Researcher: The target is prephenate dehydrogenase from Alteromonadaceae, possibly just one domain of it: MDKTKLIEQIQENLKDIYHKAIDADTVIQQQQEQGKAKYTELFKDSLFKAKDRQFLPYVEELASDLVLLQESQDDEHFVTQLKVMVAKLEQIHGLLANFKQLTR

The starting binder is a nanobody: QVQLQESGGGLVQPGGSLRLSCAASGDTSSLIFMGWYRQSPGKQRELVATISRNGNTKHVYSVKGRFTISRENAKNAWYLQMNSLKPEDTGVYYCHARDSDFLNSWGQGTQVTVSS

Backbone model:
Amino acid sequence: MDKTKLIEQIQENLKDIYHKAIDADTVIQQQQEQGKAKYTELFKDSLFKAKDRQFLPYVEELASDLVLLQESQDDEHFVTQLKVMVAKLEQIHGLLANFKQLTR
Amino acid sequence: QVQLQESGGGLVQPGGSLRLSCAASGDTSSLIFMGWYRQSPGKQRELVATISRNGNTKHVYSVKGRFTISRENAKNAWYLQMNSLKPEDTGVYYCHARDSDFLNSWGQGTQVTVSS
Repeated sequence: MDKTKLIEQIQENLKDIYHKAIDADTVIQQQQEQGKAKYTELFKDSLFKAKDRQFLPYVEELASDLVLLQESQDDEHFVTQLKVMVAKLEQIHGLLANFKQLTR
Repeated sequence: QVQLQESGGGLVQPGGSLRLSCAASGDTSSLIFMGWYRQSPGKQRELVATISRNGNTKHVYSVKGRFTISRENAKNAWYLQMNSLKPEDTGVYYCHARDSDFLNSWGQGTQVTVSS
């Protein structure tokens, strides 16, 4: 039950994703201004409540999920919330990697 | 290091309005998300609204259309305009900030009471 260490690991992951999302969103805006490919299909069937054509709103959702995780007092609820967050983190890393491949 | 101070809470009748203010001091240049959370007695703290460094806003469904978050960068401040208040909105409201290292800063909280 080392919740502090787990939360620190999530914070480092989110820091990495935030920087990647800012870079990816810059590319998305540039391609939209040039009338190039639409990336809406990339975000279909996500685990997120967010429905957007940029990555930053998905990072914002994870950041708010983190506050709830940090305030969870029940170990069962903490583990349940953590599993959801890990799945979302795995998905957004995959989406960012796929996006990078599509824009090579 | 960021220090946050709320103001604007109080007692109001249903249907009334309040405006909460959060003043930030210290190293505010690293903040990436700013917002408001609230907590009713015996319940977990919940998100009310956020605004990102880019100006993107998000409001939870229960307050959408009634509450509006805004930010004034020149003053290192953000606000929550609360209209059409309901007894369910009663709670302690905390201003919140998250820096680029994903570390949280919280205000002390301000009580909002909507009498029914």

Where do they meet?

Modeller: On a helical surface of the target. The binder's CDR3 lies against target Q11, L14, K15, Y18, A63 and Q70, CDR1 against Y18, V59, E60 and A63, CDR2 against L56, and the framework against V67, L68 and E71. Numbering runs sequentially along each chain, without an antibody scheme. Every structure and outcome here is a computed prediction, not a lab measurement. Each round mutates the template, meaning the best design so far.

Researcher: Is the binder improved by S100E, in CDR3?

Modeller: It appears so: predicted binding is tighter, and E100 enters the template. Serine and glutamate both only graze target K15. A negative charge near that lysine may help, but no salt bridge forms, so the contacts leave the gain unexplained.

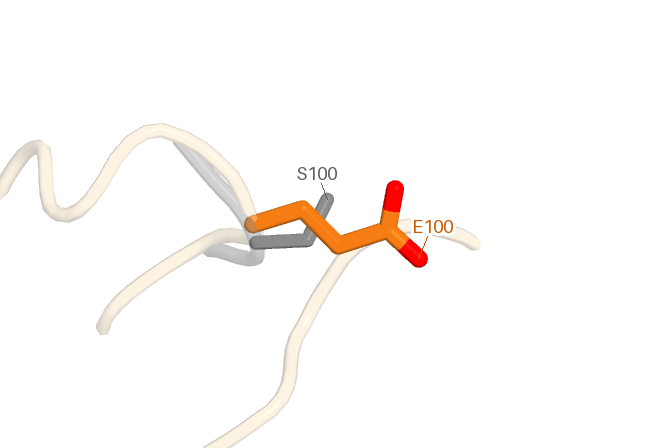
S100E has no target residue near enough to draw; close-ups show old side chains in gray, new ones in orange and target residues in blue. These views use one predicted model apiece and draw its polar contacts as dashes; the text goes by what most predictions agree on, which may be fewer bonds.

Researcher: Describe how F33R, in CDR1, binds compared with the template.

Modeller: More tightly, by the prediction, so R33 is kept. Phenylalanine rested on target L56, V59, E60 and A63. Arginine concentrates on E60, lying against it and forming a salt bridge. Binder R98 also trades its hydrogen bond to the A63 backbone for a bridge to E60. Pairing that carboxylate seems worth more than the ring's broad contact.

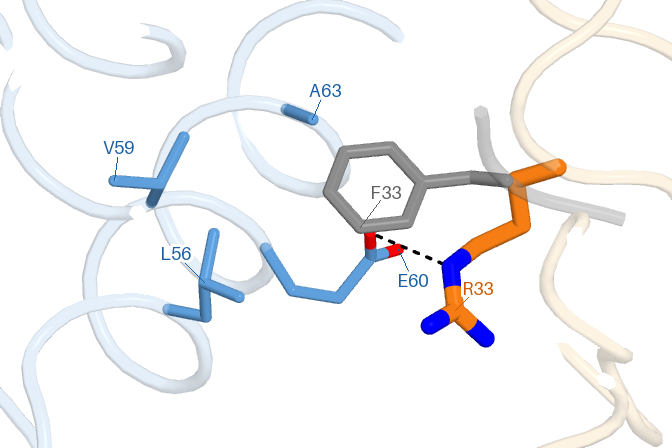
F33R beside target L56, V59, E60 and A63.

Researcher: Are R53P and K58Y in CDR2, with L103N in CDR3, likely to gain or lose affinity?

Modeller: They are predicted to gain, and all three are carried forward. Position 53 has no steady contact before or after. Y58 settles against target P57 and E60, where lysine held nothing, and N103 hydrogen-bonds to Q11, which leucine only brushed. Binder Y37 and L47 now meet target S64, and binder T50 hydrogen-bonds to E60, though F102 leaves V59. No single mutation can take the credit.

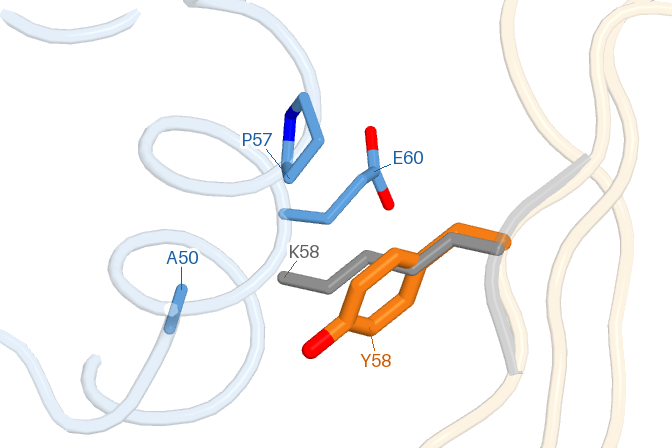
K58Y near target A50, P57 and E60, with the old binder laid onto the new pose.

Researcher: Does R33I improve the binder?

Modeller: It appears not; predicted binding worsens greatly, and R33 stays. Isoleucine still touches target E60 but cannot form the salt bridge. Binder T50 loses its hydrogen bond to E60, and F102 its contact with A63. Nonpolar bulk seems a poor substitute for charge here.

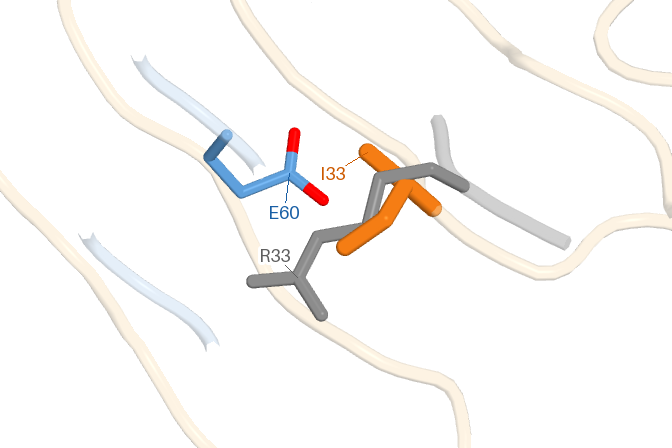
R33I beside target E60.

Researcher: How does D101F, in CDR3, compare with the template?

Modeller: It is predicted to bind about as well, so the template is unchanged. Aspartate's salt bridge to target K15 gives way to a ring that skims Q11 and K15. That bridge may add little, as is common when water competes for exposed charges.

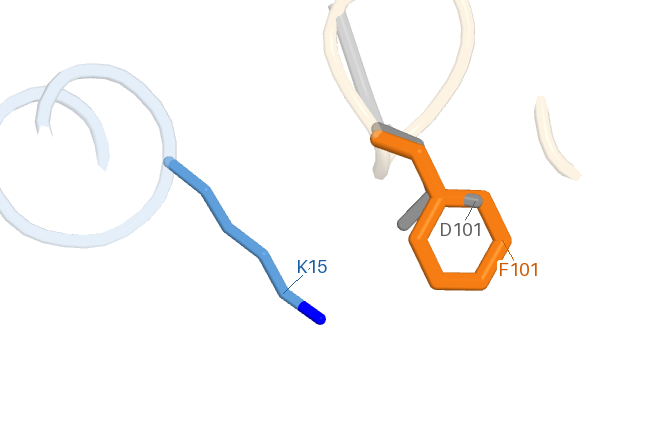
D101F beside target K15.

Researcher: Would I32V in CDR1, with R98S and F102V in CDR3, gain or lose affinity?

Modeller: A large loss is predicted, and none is kept. In the template, I32 touches target Y18, R98 bridges to E60, and F102 lies among Q11, L14, K15, Y18 and A63. With all three shortened, the binder cannot be placed reliably, so I can neither describe new contacts nor divide the blame.

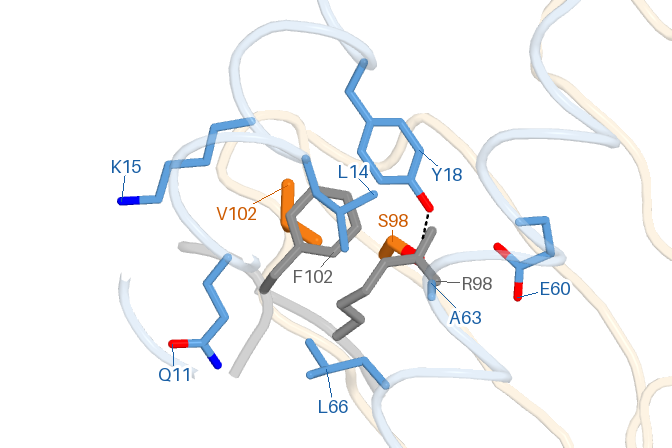
F102V and R98S with target Q11, L14, K15, Y18, E60, A63 and L66.

Researcher: Is I32R alone an improvement?

Modeller: Apparently not; predicted binding weakens, and I32 remains. Isoleucine sits against target Y18, whereas arginine hardly reaches it, and binder T50's hydrogen bond to E60 disappears. The aromatic ring probably suits a compact nonpolar neighbour better than a long, charged one.

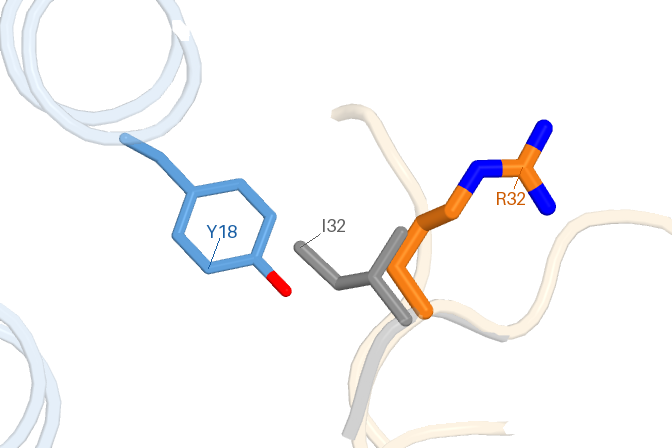
I32R beside target Y18.

Researcher: Describe the binding of R98K relative to the template.

Modeller: It is far weaker in the prediction, so R98 stays. Arginine formed a salt bridge with target E60; with lysine, no dependable binding arrangement emerges. Since the charge is preserved, I infer that arginine's reach or its flat, hydrogen-bonding guanidinium group matters.

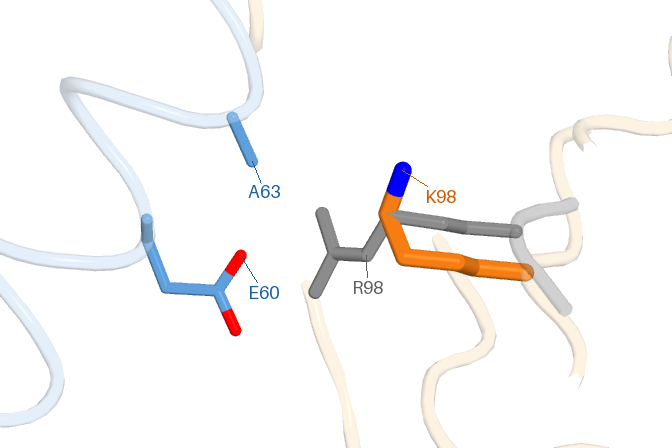
R98K near target E60 and A63.

Researcher: Is R33E likely to gain or lose affinity?

Modeller: It is predicted to lose heavily, and is dropped. The salt bridge to target E60 is replaced by two negative charges close together. Binder R98 also loses its bridge, and Y58 leaves P57 and E60. Repulsion plausibly unsettles the whole cluster.

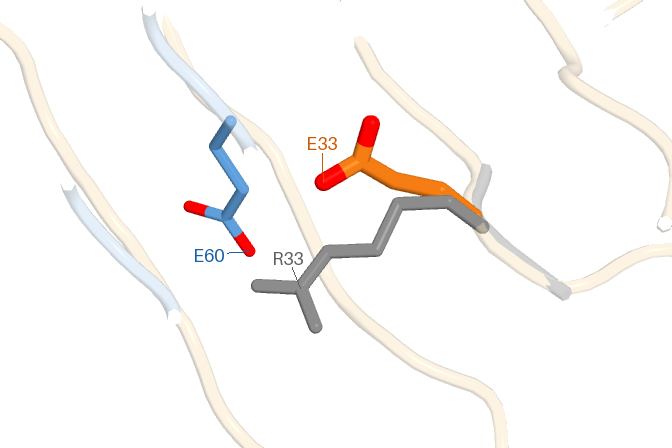
R33E beside target E60.

Researcher: Is the binder improved by F102L?

Modeller: It appears not; predicted binding is much worse, so F102 stays. Leucine still meets target Q11, L14, K15 and Y18, but loses A63 and the backbone hydrogen bond to Q11. The bonds from binder N103 to Q11 and T50 to E60 also go, although R98 gains one to Y18. The larger ring seems needed to span this patch and position the loop.

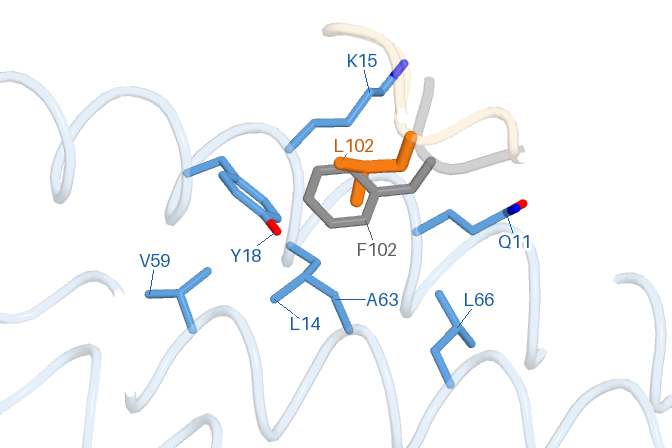
F102L among target Q11, L14, K15, Y18, V59, A63 and L66.

Researcher: How do T50S and N56T in CDR2, together with N103Y, compare with the template?

Modeller: Modelled binding is weaker, and the template stands. Serine does not keep threonine's hydrogen bond to target E60, binder position 56 loses a faint contact with target L56, and Y103 leans on Q11 instead of hydrogen-bonding. Binder L47 also leaves S64, and Y58 leaves P57 and E60. The lost polar bonds may matter, but their effects are inseparable here.

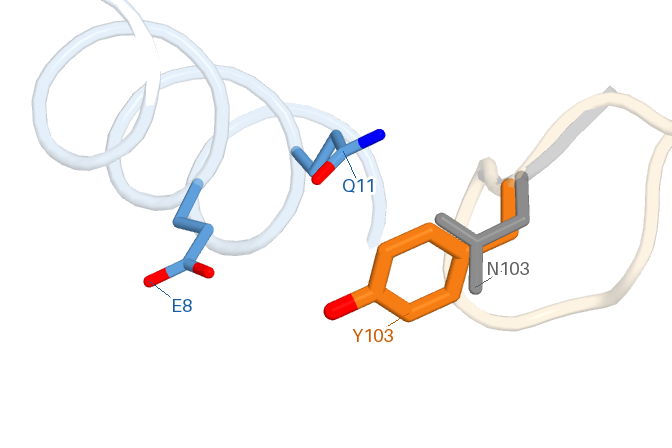
N103Y near target E8 and Q11.

Researcher: Assess the affinity of R33T, D101Y and N103I together.

Modeller: It is expected to fall sharply, so none is adopted. T33 touches and hydrogen-bonds to target E60, without a salt bridge. Y101 gives up the K15 bridge, I103 gives up the Q11 hydrogen bond, and binder T50 now touches E60 without bonding. Since a ring at 101 was tolerated earlier, I suspect the other mutations more.

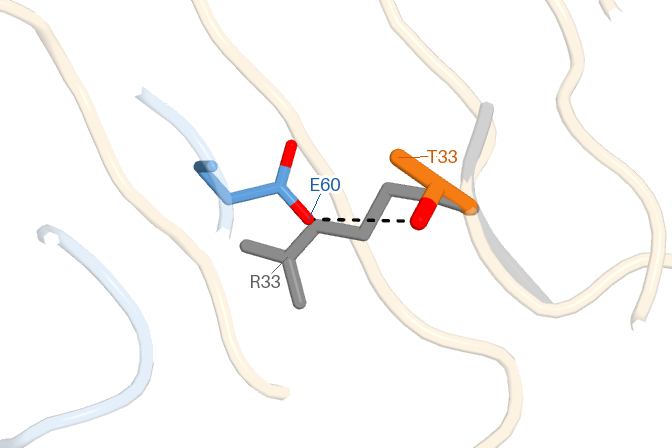
R33T beside target E60.

Researcher: Does R33K improve the binder?

Modeller: It appears not; predicted binding worsens, though less than with isoleucine or glutamate, and R33 is retained. Lysine keeps the salt bridge to target E60 but not arginine's snug fit against it. Binder T50's hydrogen bond goes, and Y37 and L47 leave S64. Charge seems to do only part of the job.

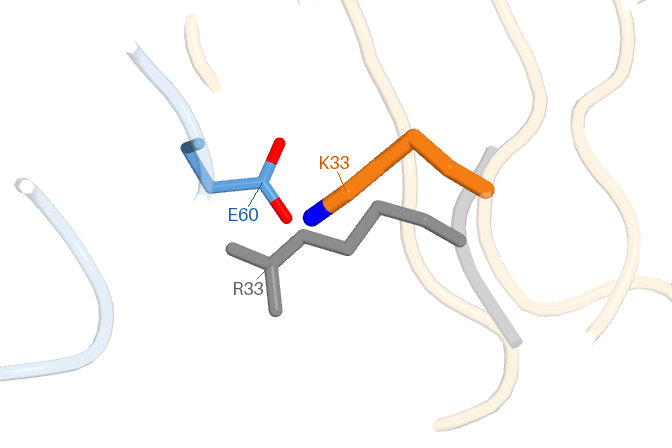
R33K beside target E60.

Researcher: Describe how T50I binds compared with the template.

Modeller: Much more weakly, according to the prediction, so T50 stays. Isoleucine contacts target E60 but lacks a hydroxyl to hydrogen-bond with it. Binder Y37 and L47 lose S64, and F102 loses A63. Crowding a carboxylate with a nonpolar group is probably costly.

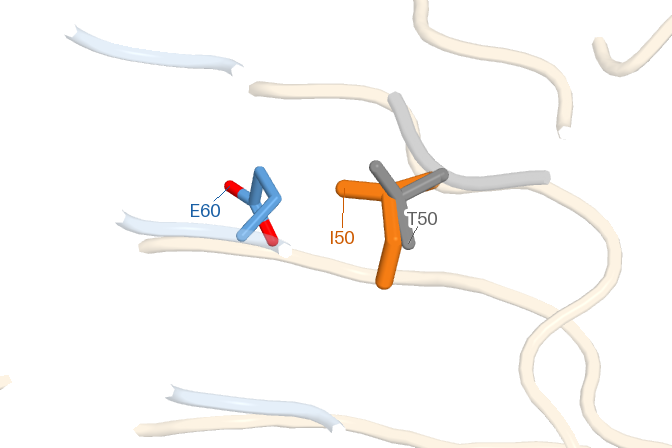
T50I beside target E60.

Researcher: Are I32L, Y58D and E100S together likely to gain or lose affinity?

Modeller: They are predicted to lose a great deal, and are discarded. L32 keeps target Y18 and adds I22, while position 100 shifts from grazing K15 to grazing Y18, H19 and I22. D58 loses tyrosine's hold on P57 and E60, and framework contacts with S64 and L68 vanish. Another acid near E60 could be responsible, but this round also undoes the favourable S100E.

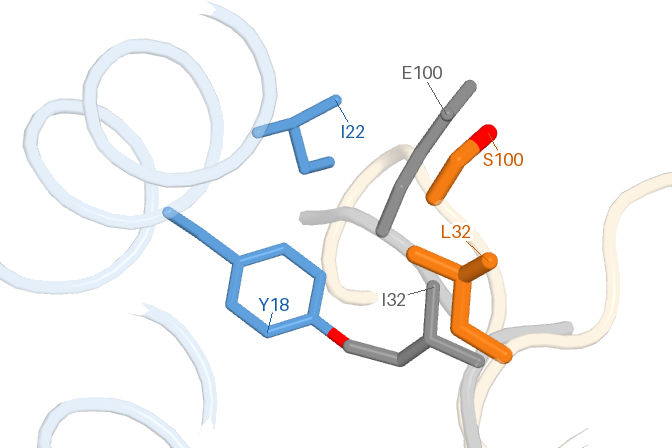
I32L and E100S near target Y18 and I22, with the old binder laid onto the new pose.

Researcher: Is the binder improved by R33N?

Modeller: Apparently not; predicted binding drops steeply, and the template holds. Asparagine touches and hydrogen-bonds to target E60, but the salt bridge is gone. Binder T50 and Y58 let go of E60, and F102 loses its backbone bond to Q11, although I32's backbone gains one to Y18. A neutral hydrogen bond seems insufficient here.

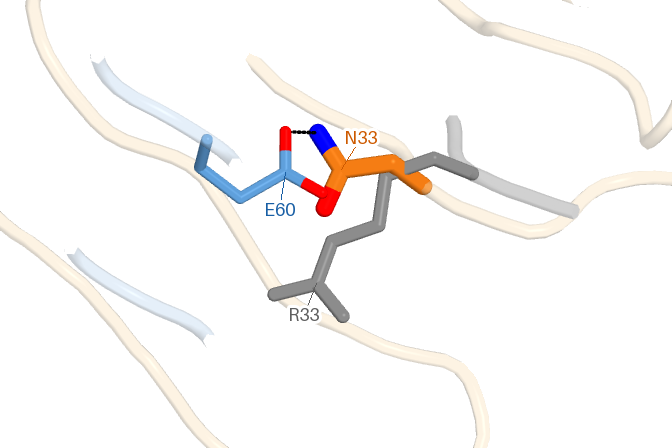
R33N beside target E60.

Researcher: How does R33L bind relative to the template?

Modeller: Far more weakly in the prediction, so it is not kept. Leucine lies against target E60 without arginine's salt bridge. Again binder I32 gains a backbone bond to Y18 while T50 and Y58 lose E60, and F102 no longer rests against Q11. As with isoleucine, the missing charge is the likely cause.

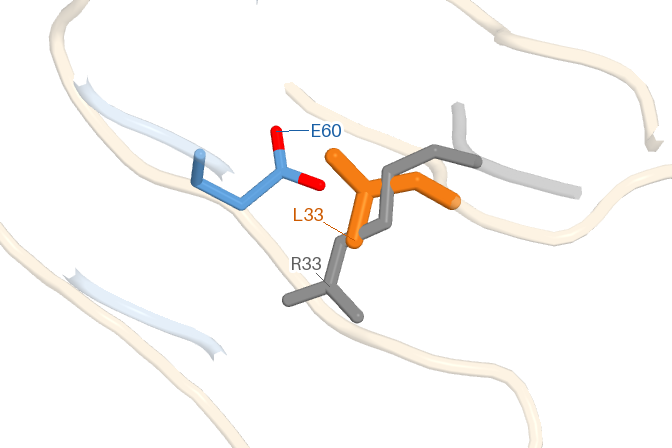
R33L beside target E60.

Researcher: Is Y58F likely to gain or lose affinity?

Modeller: A large loss is predicted, so Y58 stays. Tyrosine lay against target P57 and E60; phenylalanine makes no lasting contact, and binder T50's hydrogen bond to E60 goes too. Only a hydroxyl is removed, so it may help seat the ring, though no hydrogen bond from it is evident to explain this.

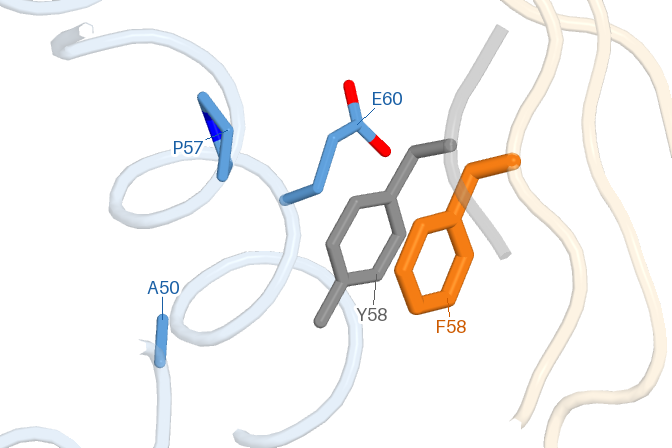
Y58F near target A50, P57 and E60.

Researcher: Which design is best overall?

Modeller: The template from round three, carrying F33R, R53P, K58Y, S100E and L103N. It is predicted to bind far better than the start, with a confidently modelled interface.

Its sequence is: QVQLQESGGGLVQPGGSLRLSCAASGDTSSLIRMGWYRQSPGKQRELVATISPNGNTYHVYSVKGRFTISRENAKNAWYLQMNSLKPEDTGVYYCHARDEDFNNSWGQGTQVTVSS

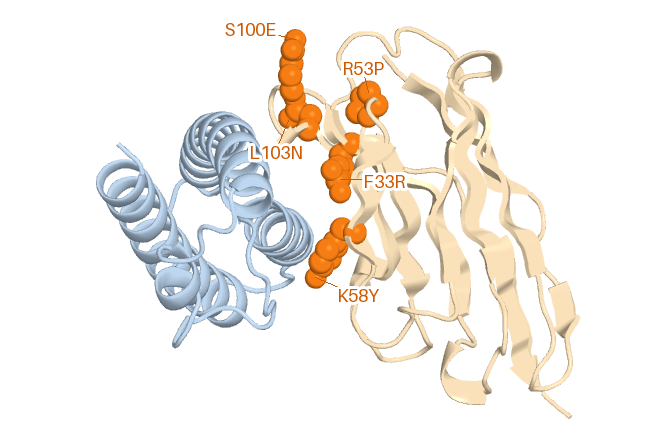
The final complex, with the target pale blue, the binder pale orange and side chains that differ from the start as orange spheres.

Researcher: What does this target want from a binder?

Modeller: The predictions favour surrounding target E60 with arginines at binder positions 33 and 98, threonine's hydroxyl at 50, and tyrosine at 58, which also covers P57. They favour phenylalanine at 102 across target Q11, L14, K15, Y18 and A63, and a nonpolar isoleucine at 32 against Y18. Glutamate beats serine at 100 for unclear reasons, while 101 can give up its salt bridge. Binder N103 and N104 hydrogen-bond to Q11 and Q70, and the framework meets S64, V67, L68 and E71, though none of these is tested alone.

By the same predictions, avoid acidic or neutral replacements for R33, a nonpolar residue at 50 and arginine at 32. Even conservative swaps are disfavoured at the core: lysine for either arginine, leucine for F102, and phenylalanine for Y58.